Designing a minibinder for a bacterial short-chain dehydrogenase

The target is a bacterial short-chain dehydrogenase.

Target sequence: MKSFSALFSLENRSALVTGGASGIGFAIAQRLAEQGARVCLVDRSPTVRDAAARLGDGHIGIEADVTDETAVTRACQAAIEHAGKIDILVNNAGIALIAPAAELTTQAWDTTLSINLRAPFLFARALGPHMCSNGFGRIVNLASQAALVALEGHIAYTASKAGILGLTKVLAFEWGPHGVTTNAVSPTVVETELGKQVWAGPVGDAFRAQVPTGRFAQPDEIACAVTYLVSEAAAMVNGENLVVDGGYTIR

Starting minibinder: MKFFISYNFEEPYVFDADKDSTEEQDFVDIAAGDKAKAYYDKEKGIYVLVVRIKQSNGNEYDVKVVRR

A model of the two together, with the target as the first chain:
Amino acid sequence: MKSFSALFSLENRSALVTGGASGIGFAIAQRLAEQGARVCLVDRSPTVRDAAARLGDGHIGIEADVTDETAVTRACQAAIEHAGKIDILVNNAGIALIAPAAELTTQAWDTTLSINLRAPFLFARALGPHMCSNGFGRIVNLASQAALVALEGHIAYTASKAGILGLTKVLAFEWGPHGVTTNAVSPTVVETELGKQVWAGPVGDAFRAQVPTGRFAQPDEIACAVTYLVSEAAAMVNGENLVVDGGYTIR
Amino acid sequence: MKFFISYNFEEPYVFDADKDSTEEQDFVDIAAGDKAKAYYDKEKGIYVLVVRIKQSNGNEYDVKVVRR
């Protein structure tokens, strides 16, 4: 029987995290690296290499636009060449462009789906067969509470995040026989240090009051959920949507 | 009129435009080398947010979000 700490260890694992230069993506990368994983960050931001350096030795950053199919393929190849393999894929990159349904432009719709839904498919297609041939893999897709409940003005965002739940189920079904699990994490509002100012005041207070825990999530709380889902301890969790929302969506 | 753009679950950038705002204003830098601005289009009677997306190869394209 493995020790509890050994079940959660990511020693000798390697991970690719999209949107990893900042925010939740970086918080996820920090926890994976802390548990022993070699981490490859993928981000459009030119700061992605500096972010990787902040994780310590042995991690890399790749500047890539996740909507560019050729860039995705090259990023995945570079990550495999650097780490020898990729065991863990975290699809975190995303955008929210908010407008009433009747006023959302097709450009905003297409951009949202391209980043939030098409890119996770491209990365999964690029890395999933590799994981299957190795007999081990963990894919975690960031969805949202907006995949489960309506939020005013979020039609493209919700469509993309609900689509992530469907994509997650199919990947889980097809690749589960090969030791590859696929799951989603659905956060509520995640509050960064800078974001605390945005949500200060009566509007933020009213929103927090609707959350049974009485507060928004912290990036590290999402990172912990992802870290569990990619561990050996989570081997029977497959096709699941882990909701990390303080109870917001069960009301 | 307020517009919100967020990336990767980060706090949103907020763009506030009123009926005196014009398209001629400068773009404001946001995440990942992208830029945005918000204005009122008097001819169409709509508020517009323009998000200029910068691709890793240096090419740019504009995405518009409109509100009445």

All structures and effects on binding here are computed predictions, not measurements.

1. The starting design has no reliable pose, so its loop residue Phe9 has no known partners. What does F9M do? Result: The mutant is predicted to bind better and becomes the incumbent. Met9 rests against target Leu142 and Pro187. A flexible side chain may fit this recess more easily than a rigid ring.

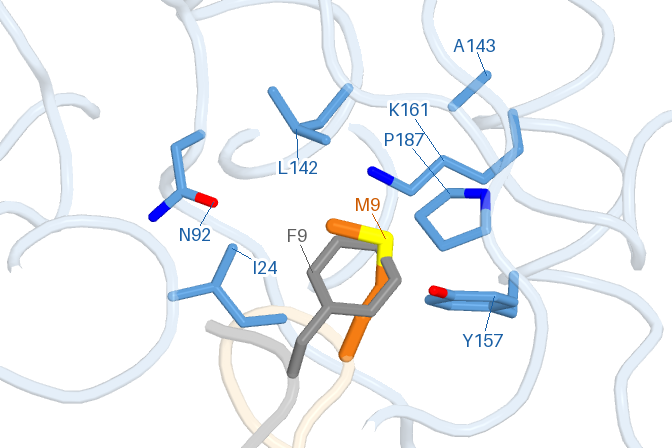
F9M near target Leu142 and Pro187, with the old side chain gray, the new one orange and target residues blue. In every panel, a dashed line is a polar contact in that particular model; some don't hold up in repeat predictions, and the text doesn't count them.

2. Binder Val63, on strand 6, lies against target Gln107, Ala108 and Thr111. How does V63W fare? Result: It ranks worse and is dropped. No dependable pose emerges, suggesting that this helical surface suits the size and shape of valine more than a bulky indole.

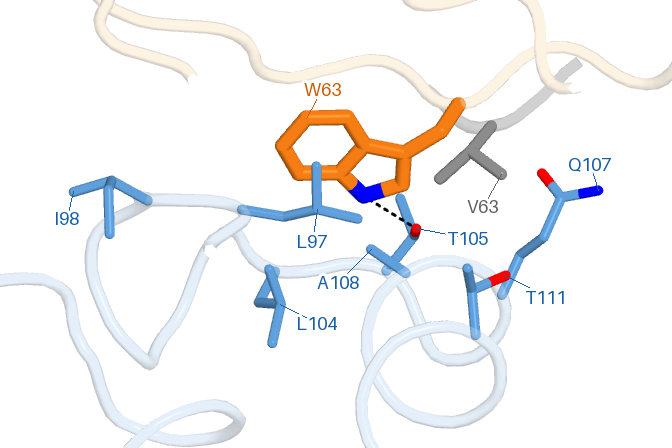
V63W beside target Gln107, Ala108 and Thr111.

3. On strand 1, binder Ile5 only grazes target Ala96 and Leu97. What follows from I5D? Result: Predicted binding is far worse, and the incumbent stays. The mutant's placement becomes uncertain. Aspartate is a poor strand former, and its charge probably sits badly by these nonpolar residues.

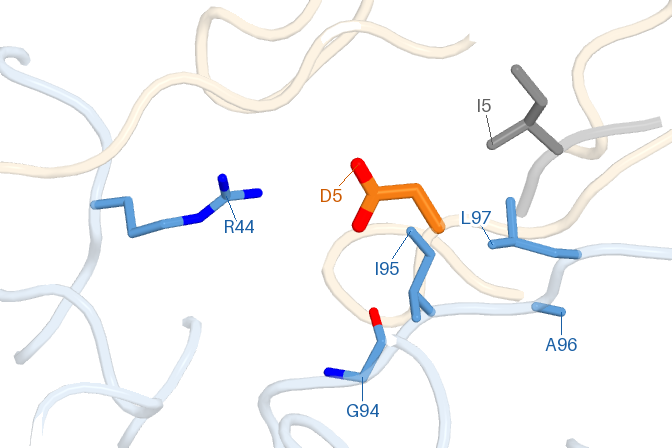
I5D laid onto the earlier design's pose, near target Ile95, Ala96 and Leu97.

4. Binder Pro12, in the loop, brushes target Val198 and Trp199. Does P12L change anything? Result: The ranking is about the same, so the edit is not kept. Leu12 packs against target Val198, while binder Glu11 trades its contacts with target Glu191, Thr192 and Gly195 for a hydrogen bond to Ser22. Gains and losses may cancel.

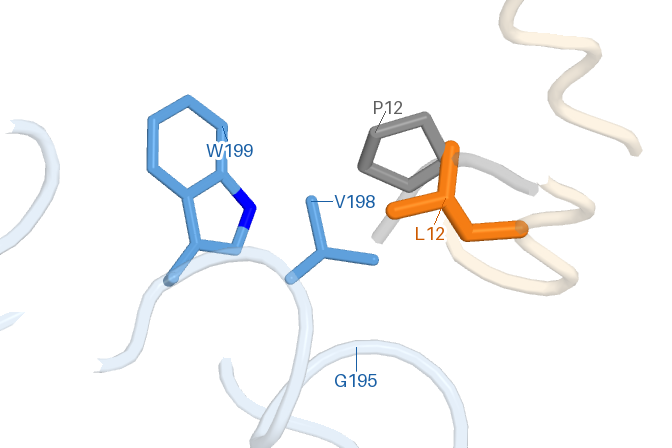
P12L near target Val198 and Trp199.

5. Binder Asp34, on strand 4, forms a salt bridge with target Arg44, and the backbone of binder Asp62, on strand 6, hydrogen-bonds to target Gln107. What happens with D34Q and D62H together? Result: The mutant ranks worse and is set aside. Its pose is unreliable. Losing the charge that pairs with Arg44 is a plausible cause, but neither edit is tested alone.

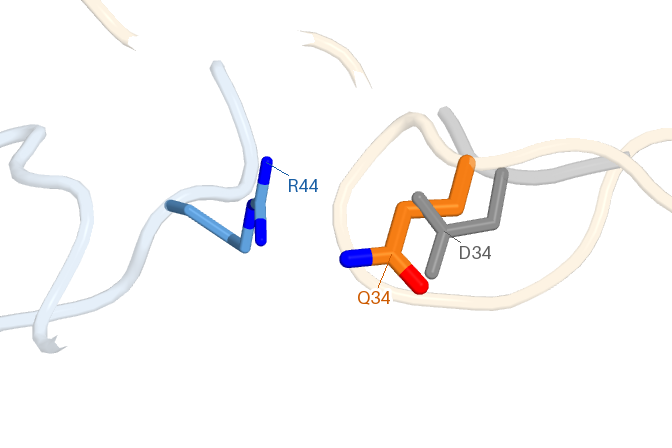
D34Q beside target Arg44.

6. Binder Val63 still sits on target Gln107, Ala108 and Thr111. What about V63A? Result: This mutant is predicted to bind worse, leaving the incumbent in place. It has no trustworthy pose. With both tryptophan and alanine ranking lower, the site seems to prefer a medium-sized side chain, and valine's liking for strands may also matter.

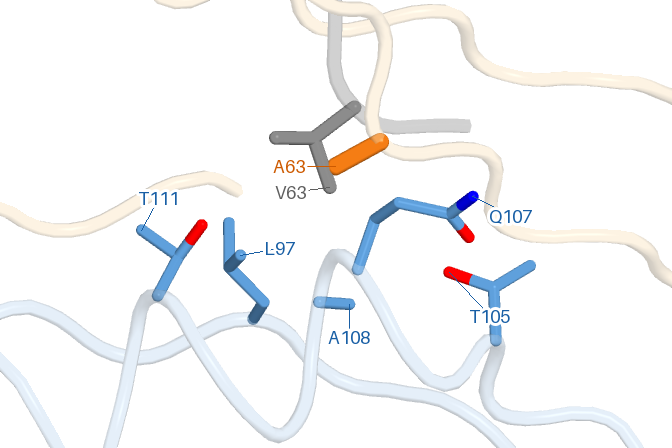
V63A beside target Gln107, Ala108 and Thr111.

7. Binder Ser6, on strand 1, shares a backbone hydrogen bond with target Ala96. Where does S6V land? Result: It ranks about level with the incumbent, which remains. Val6 keeps the bond and adds packing on Ala96. The useful contact here is probably the backbone one, which either residue can supply.

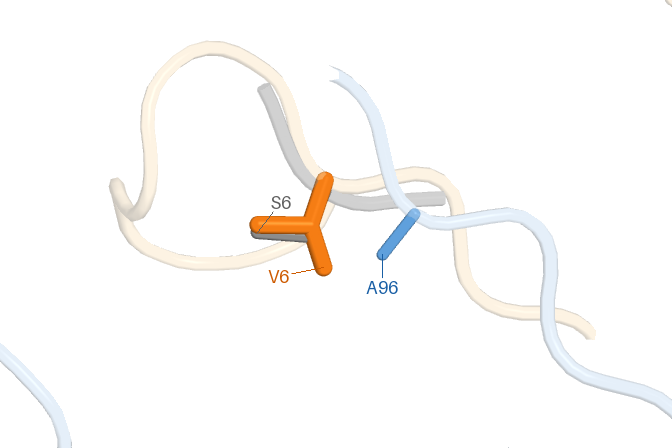
S6V next to target Ala96.

8. Binder Tyr61, on strand 6, makes only glancing contact with target Thr111. What is the effect of Y61E? Result: The mutant is predicted to bind far better and is the new incumbent. Glu61 merely skims target Gln107, so its own contacts do not explain the gain. Elsewhere, binder Ile5 now packs on target Ile95, and binder Asn8 packs on target Gly94 and moves a hydrogen bond from that residue's backbone to Asn92's. The benefit may be indirect.

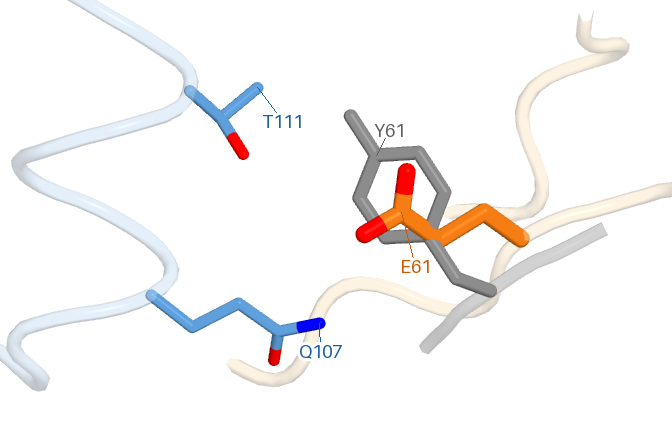
Y61E near target Gln107 and Thr111.

9. In the loop, binder Asn8 hydrogen-bonds to target Lys161 and the backbones of Asn92 and Gly94, and also packs on Gly94. How does N8L compare? Result: It ranks worse and is discarded. Leu8 packs among target Ile24, Asn92, Gly94 and Leu142, and its backbone bonds to Gly94 and Tyr157. However, the bonds to Asn92 and Lys161 disappear, and binder Met9 leaves target Pro187. Extra nonpolar contact apparently cannot replace the amide's hydrogen bonds.

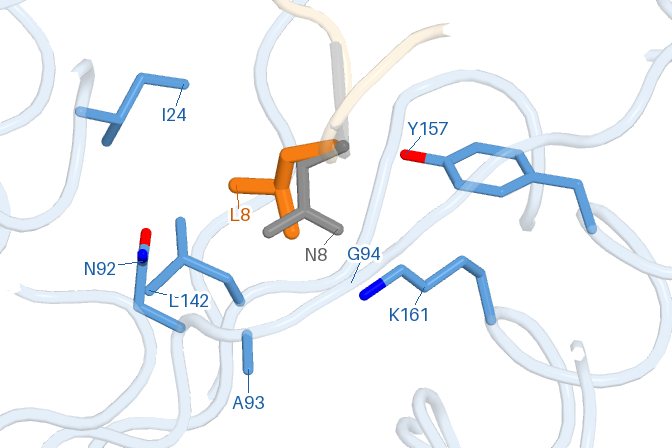
N8L among target Ile24, Asn92, Gly94, Leu142 and Lys161.

10. Binder Glu10, also in the loop, nestles against target Gly23, Ile24 and Thr192 and hydrogen-bonds to the Ile24 backbone. What does E10R bring? Result: Predicted binding becomes far worse, so Glu10 stays. Of those contacts, Arg10 retains only Gly23. Ile24 lies in a helix just after a loop, where free backbone NH groups often welcome a carboxylate, and a positive side chain is probably ill matched.

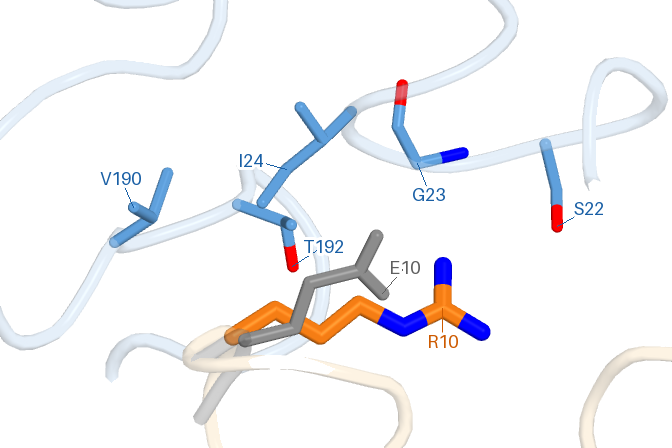
E10R near target Gly23, Ile24 and Thr192.

11. Binder Val14, on strand 2, leans on target Val198. Does V14L make a difference? Result: The ranking hardly moves, and the incumbent is unchanged. Leu14 touches Val198 only lightly, which suggests that this contact tolerates some variation in shape.

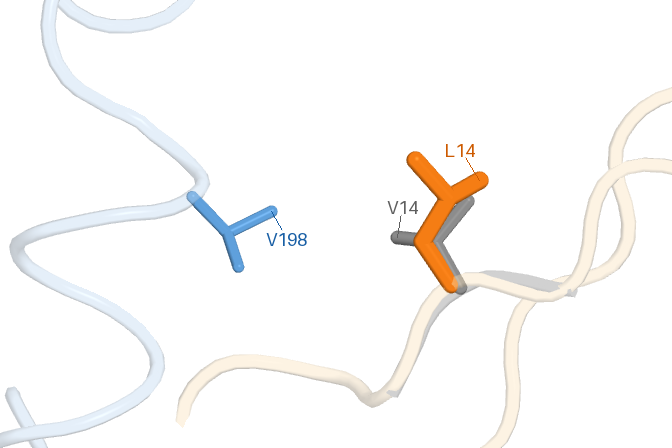
V14L beside target Val198.

12. On strand 6, binder Arg67 packs on target Pro100 and forms a salt bridge with target Glu103. How does R67M do? Result: Predicted binding is essentially unchanged, and the edit is not carried forward. Met67 gives up the salt bridge but covers target Ala99 as well as Pro100, perhaps an even exchange.

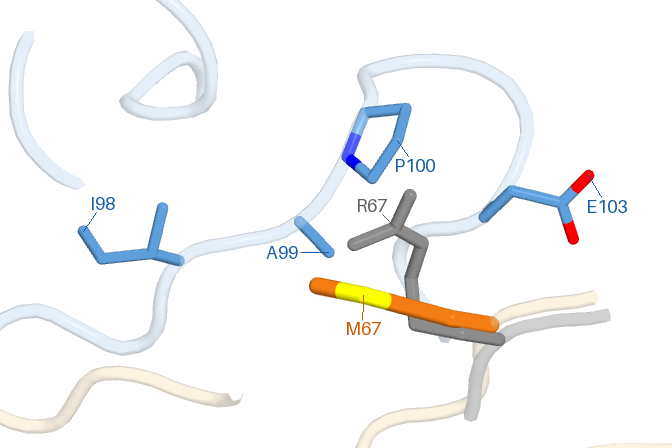
R67M near target Ala99, Pro100 and Glu103.

13. Binder Glu11, in the loop, lies against target Gly195, Trp199 and the like-charged Glu191, and hydrogen-bonds to the backbones of Val190 and Lys196. What comes of E11L? Result: The mutant ranks better and takes over as incumbent. Leu11 loses the Lys196 bond, keeps the other contacts and adds target Val189 and Phe216. Binder Phe4, Pro12 and Val14 also gain contact with target Trp199. Removing charge repulsion while filling a largely hydrophobic pocket likely accounts for the gain.

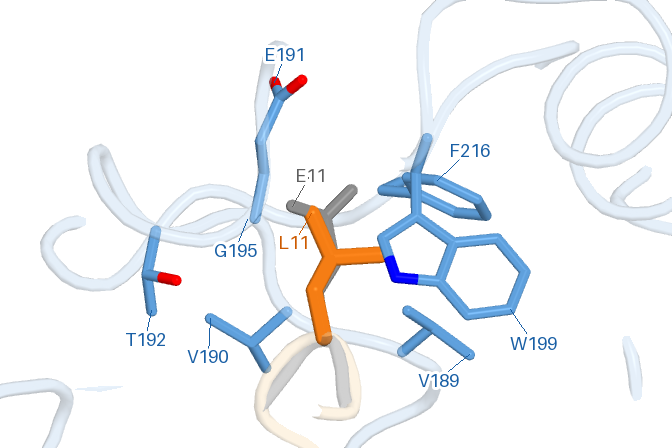
E11L among target Val189, Glu191, Gly195, Trp199 and Phe216.

14. Binder Met9 now packs on target Ser144, Gln145, Tyr157, Thr188 and Val189, with a backbone bond to Val190. Binder Gln55, on strand 5, just reaches target Asp65. What do M9D and Q55K do together? Result: They are predicted to bind better, and both enter the incumbent. Asp9 hydrogen-bonds to target Ser144 and Tyr157 and keeps the Val190 bond. Lys55 forms a salt bridge with target Asp65 and a hydrogen bond to Thr67. Both seem to find complementary polar partners, so the credit cannot be divided.

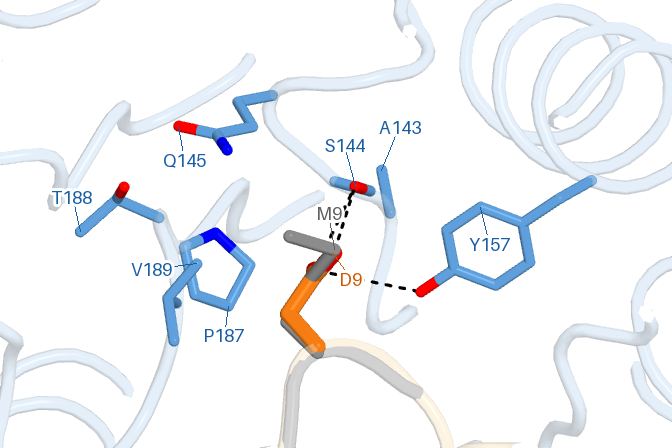
M9D near target Ser144, Gln145 and Tyr157.

15. Binder Asp9 hydrogen-bonds to target Ser144, Tyr157 and the Val190 backbone, while binder Tyr13, on strand 2, rests on target Leu194. What is the outcome of D9V with Y13R? Result: The pair ranks worse, and neither edit is kept. Val9 packs on target Ser144, Pro187 and Val190 but loses the bonds to Ser144 and Tyr157. Arg13 finds no steady partner. Either loss could be responsible.

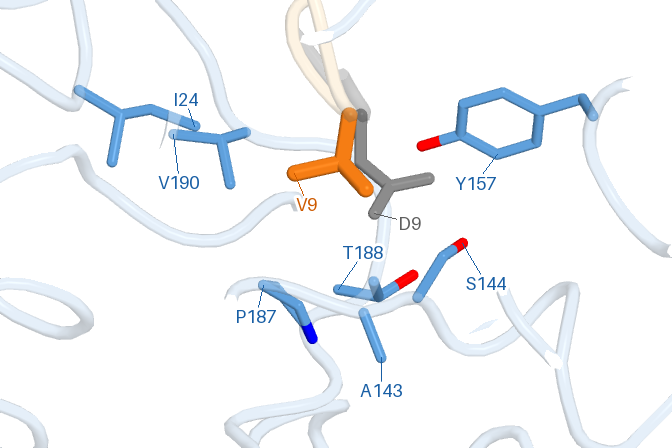
D9V near target Ser144, Tyr157, Pro187 and Val190.

16. Binder Ser6 pairs through its backbone with target Ala96, and binder Ile53, on strand 5, packs on target Arg44. How do S6D and I53F fare together? Result: The mutant is predicted to bind worse, so the incumbent holds. Asp6 keeps the backbone bond, and Phe53 reaches target Ile95 and Thr111 as well as Arg44. Yet binder Ile5 loses target Leu97, and binder Ala32 no longer packs on Arg44. The larger ring may displace its neighbors, or aspartate may unsettle strand 1, but the two effects are not separated.

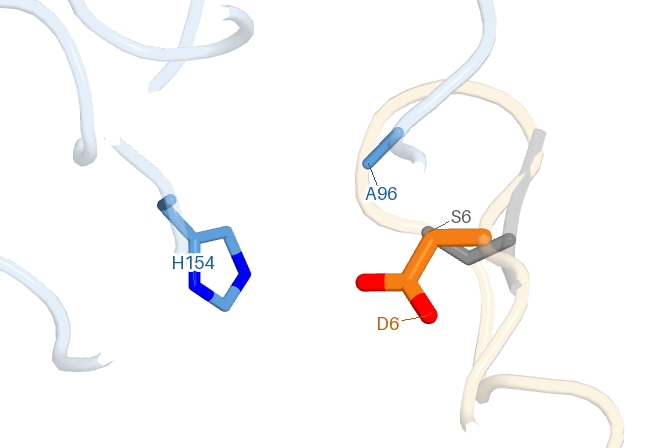
S6D near target Ala96 and His154.

The best design overall is mutant 14, which differs from the start by F9D, E11L, Q55K and Y61E. It ranks far better than the starting design and has a confidently predicted interface.

Final minibinder: MKFFISYNDELPYVFDADKDSTEEQDFVDIAAGDKAKAYYDKEKGIYVLVVRIKKSNGNEEDVKVVRR

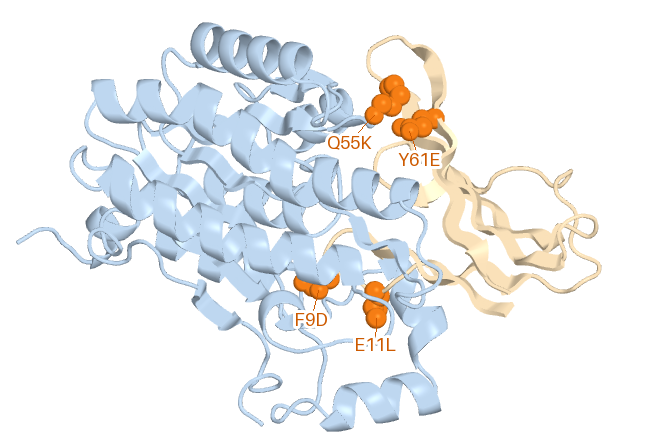
The final complex, with the target pale blue, the binder pale orange and side chains that differ from the start as orange spheres.

The predictions favor a binder loop that is polar at positions 8 to 10 and hydrophobic at 11. Binder Asn8 bonds to target Asn92 and Lys161, and binder Glu10 to the target Ile24 backbone. Binder Asp9 engages target Ser144 and Tyr157, although it is only tested alongside Lys55. Leucine at 11 suits the target pocket lined by Val189, Trp199 and Phe216.

Around that loop, the models favor nonpolar Ile5 against target Ile95 and Leu97, backbone pairing from position 6 to target Ala96, and medium-sized Val63 on the target helix bearing Thr111. Binder Asp34 and Lys55 offer opposite charges to target Arg44 and Asp65, though neither is isolated. Glutamate is strongly preferred to tyrosine at 61, for unclear reasons. Binder positions 6, 12, 14 and 67 each tolerate a hydrophobic replacement without benefit.

The predictions argue against aspartate at 5, leucine at 8, arginine at 10, an acid at 11 beside target Glu191, and a much larger or smaller side chain at 63.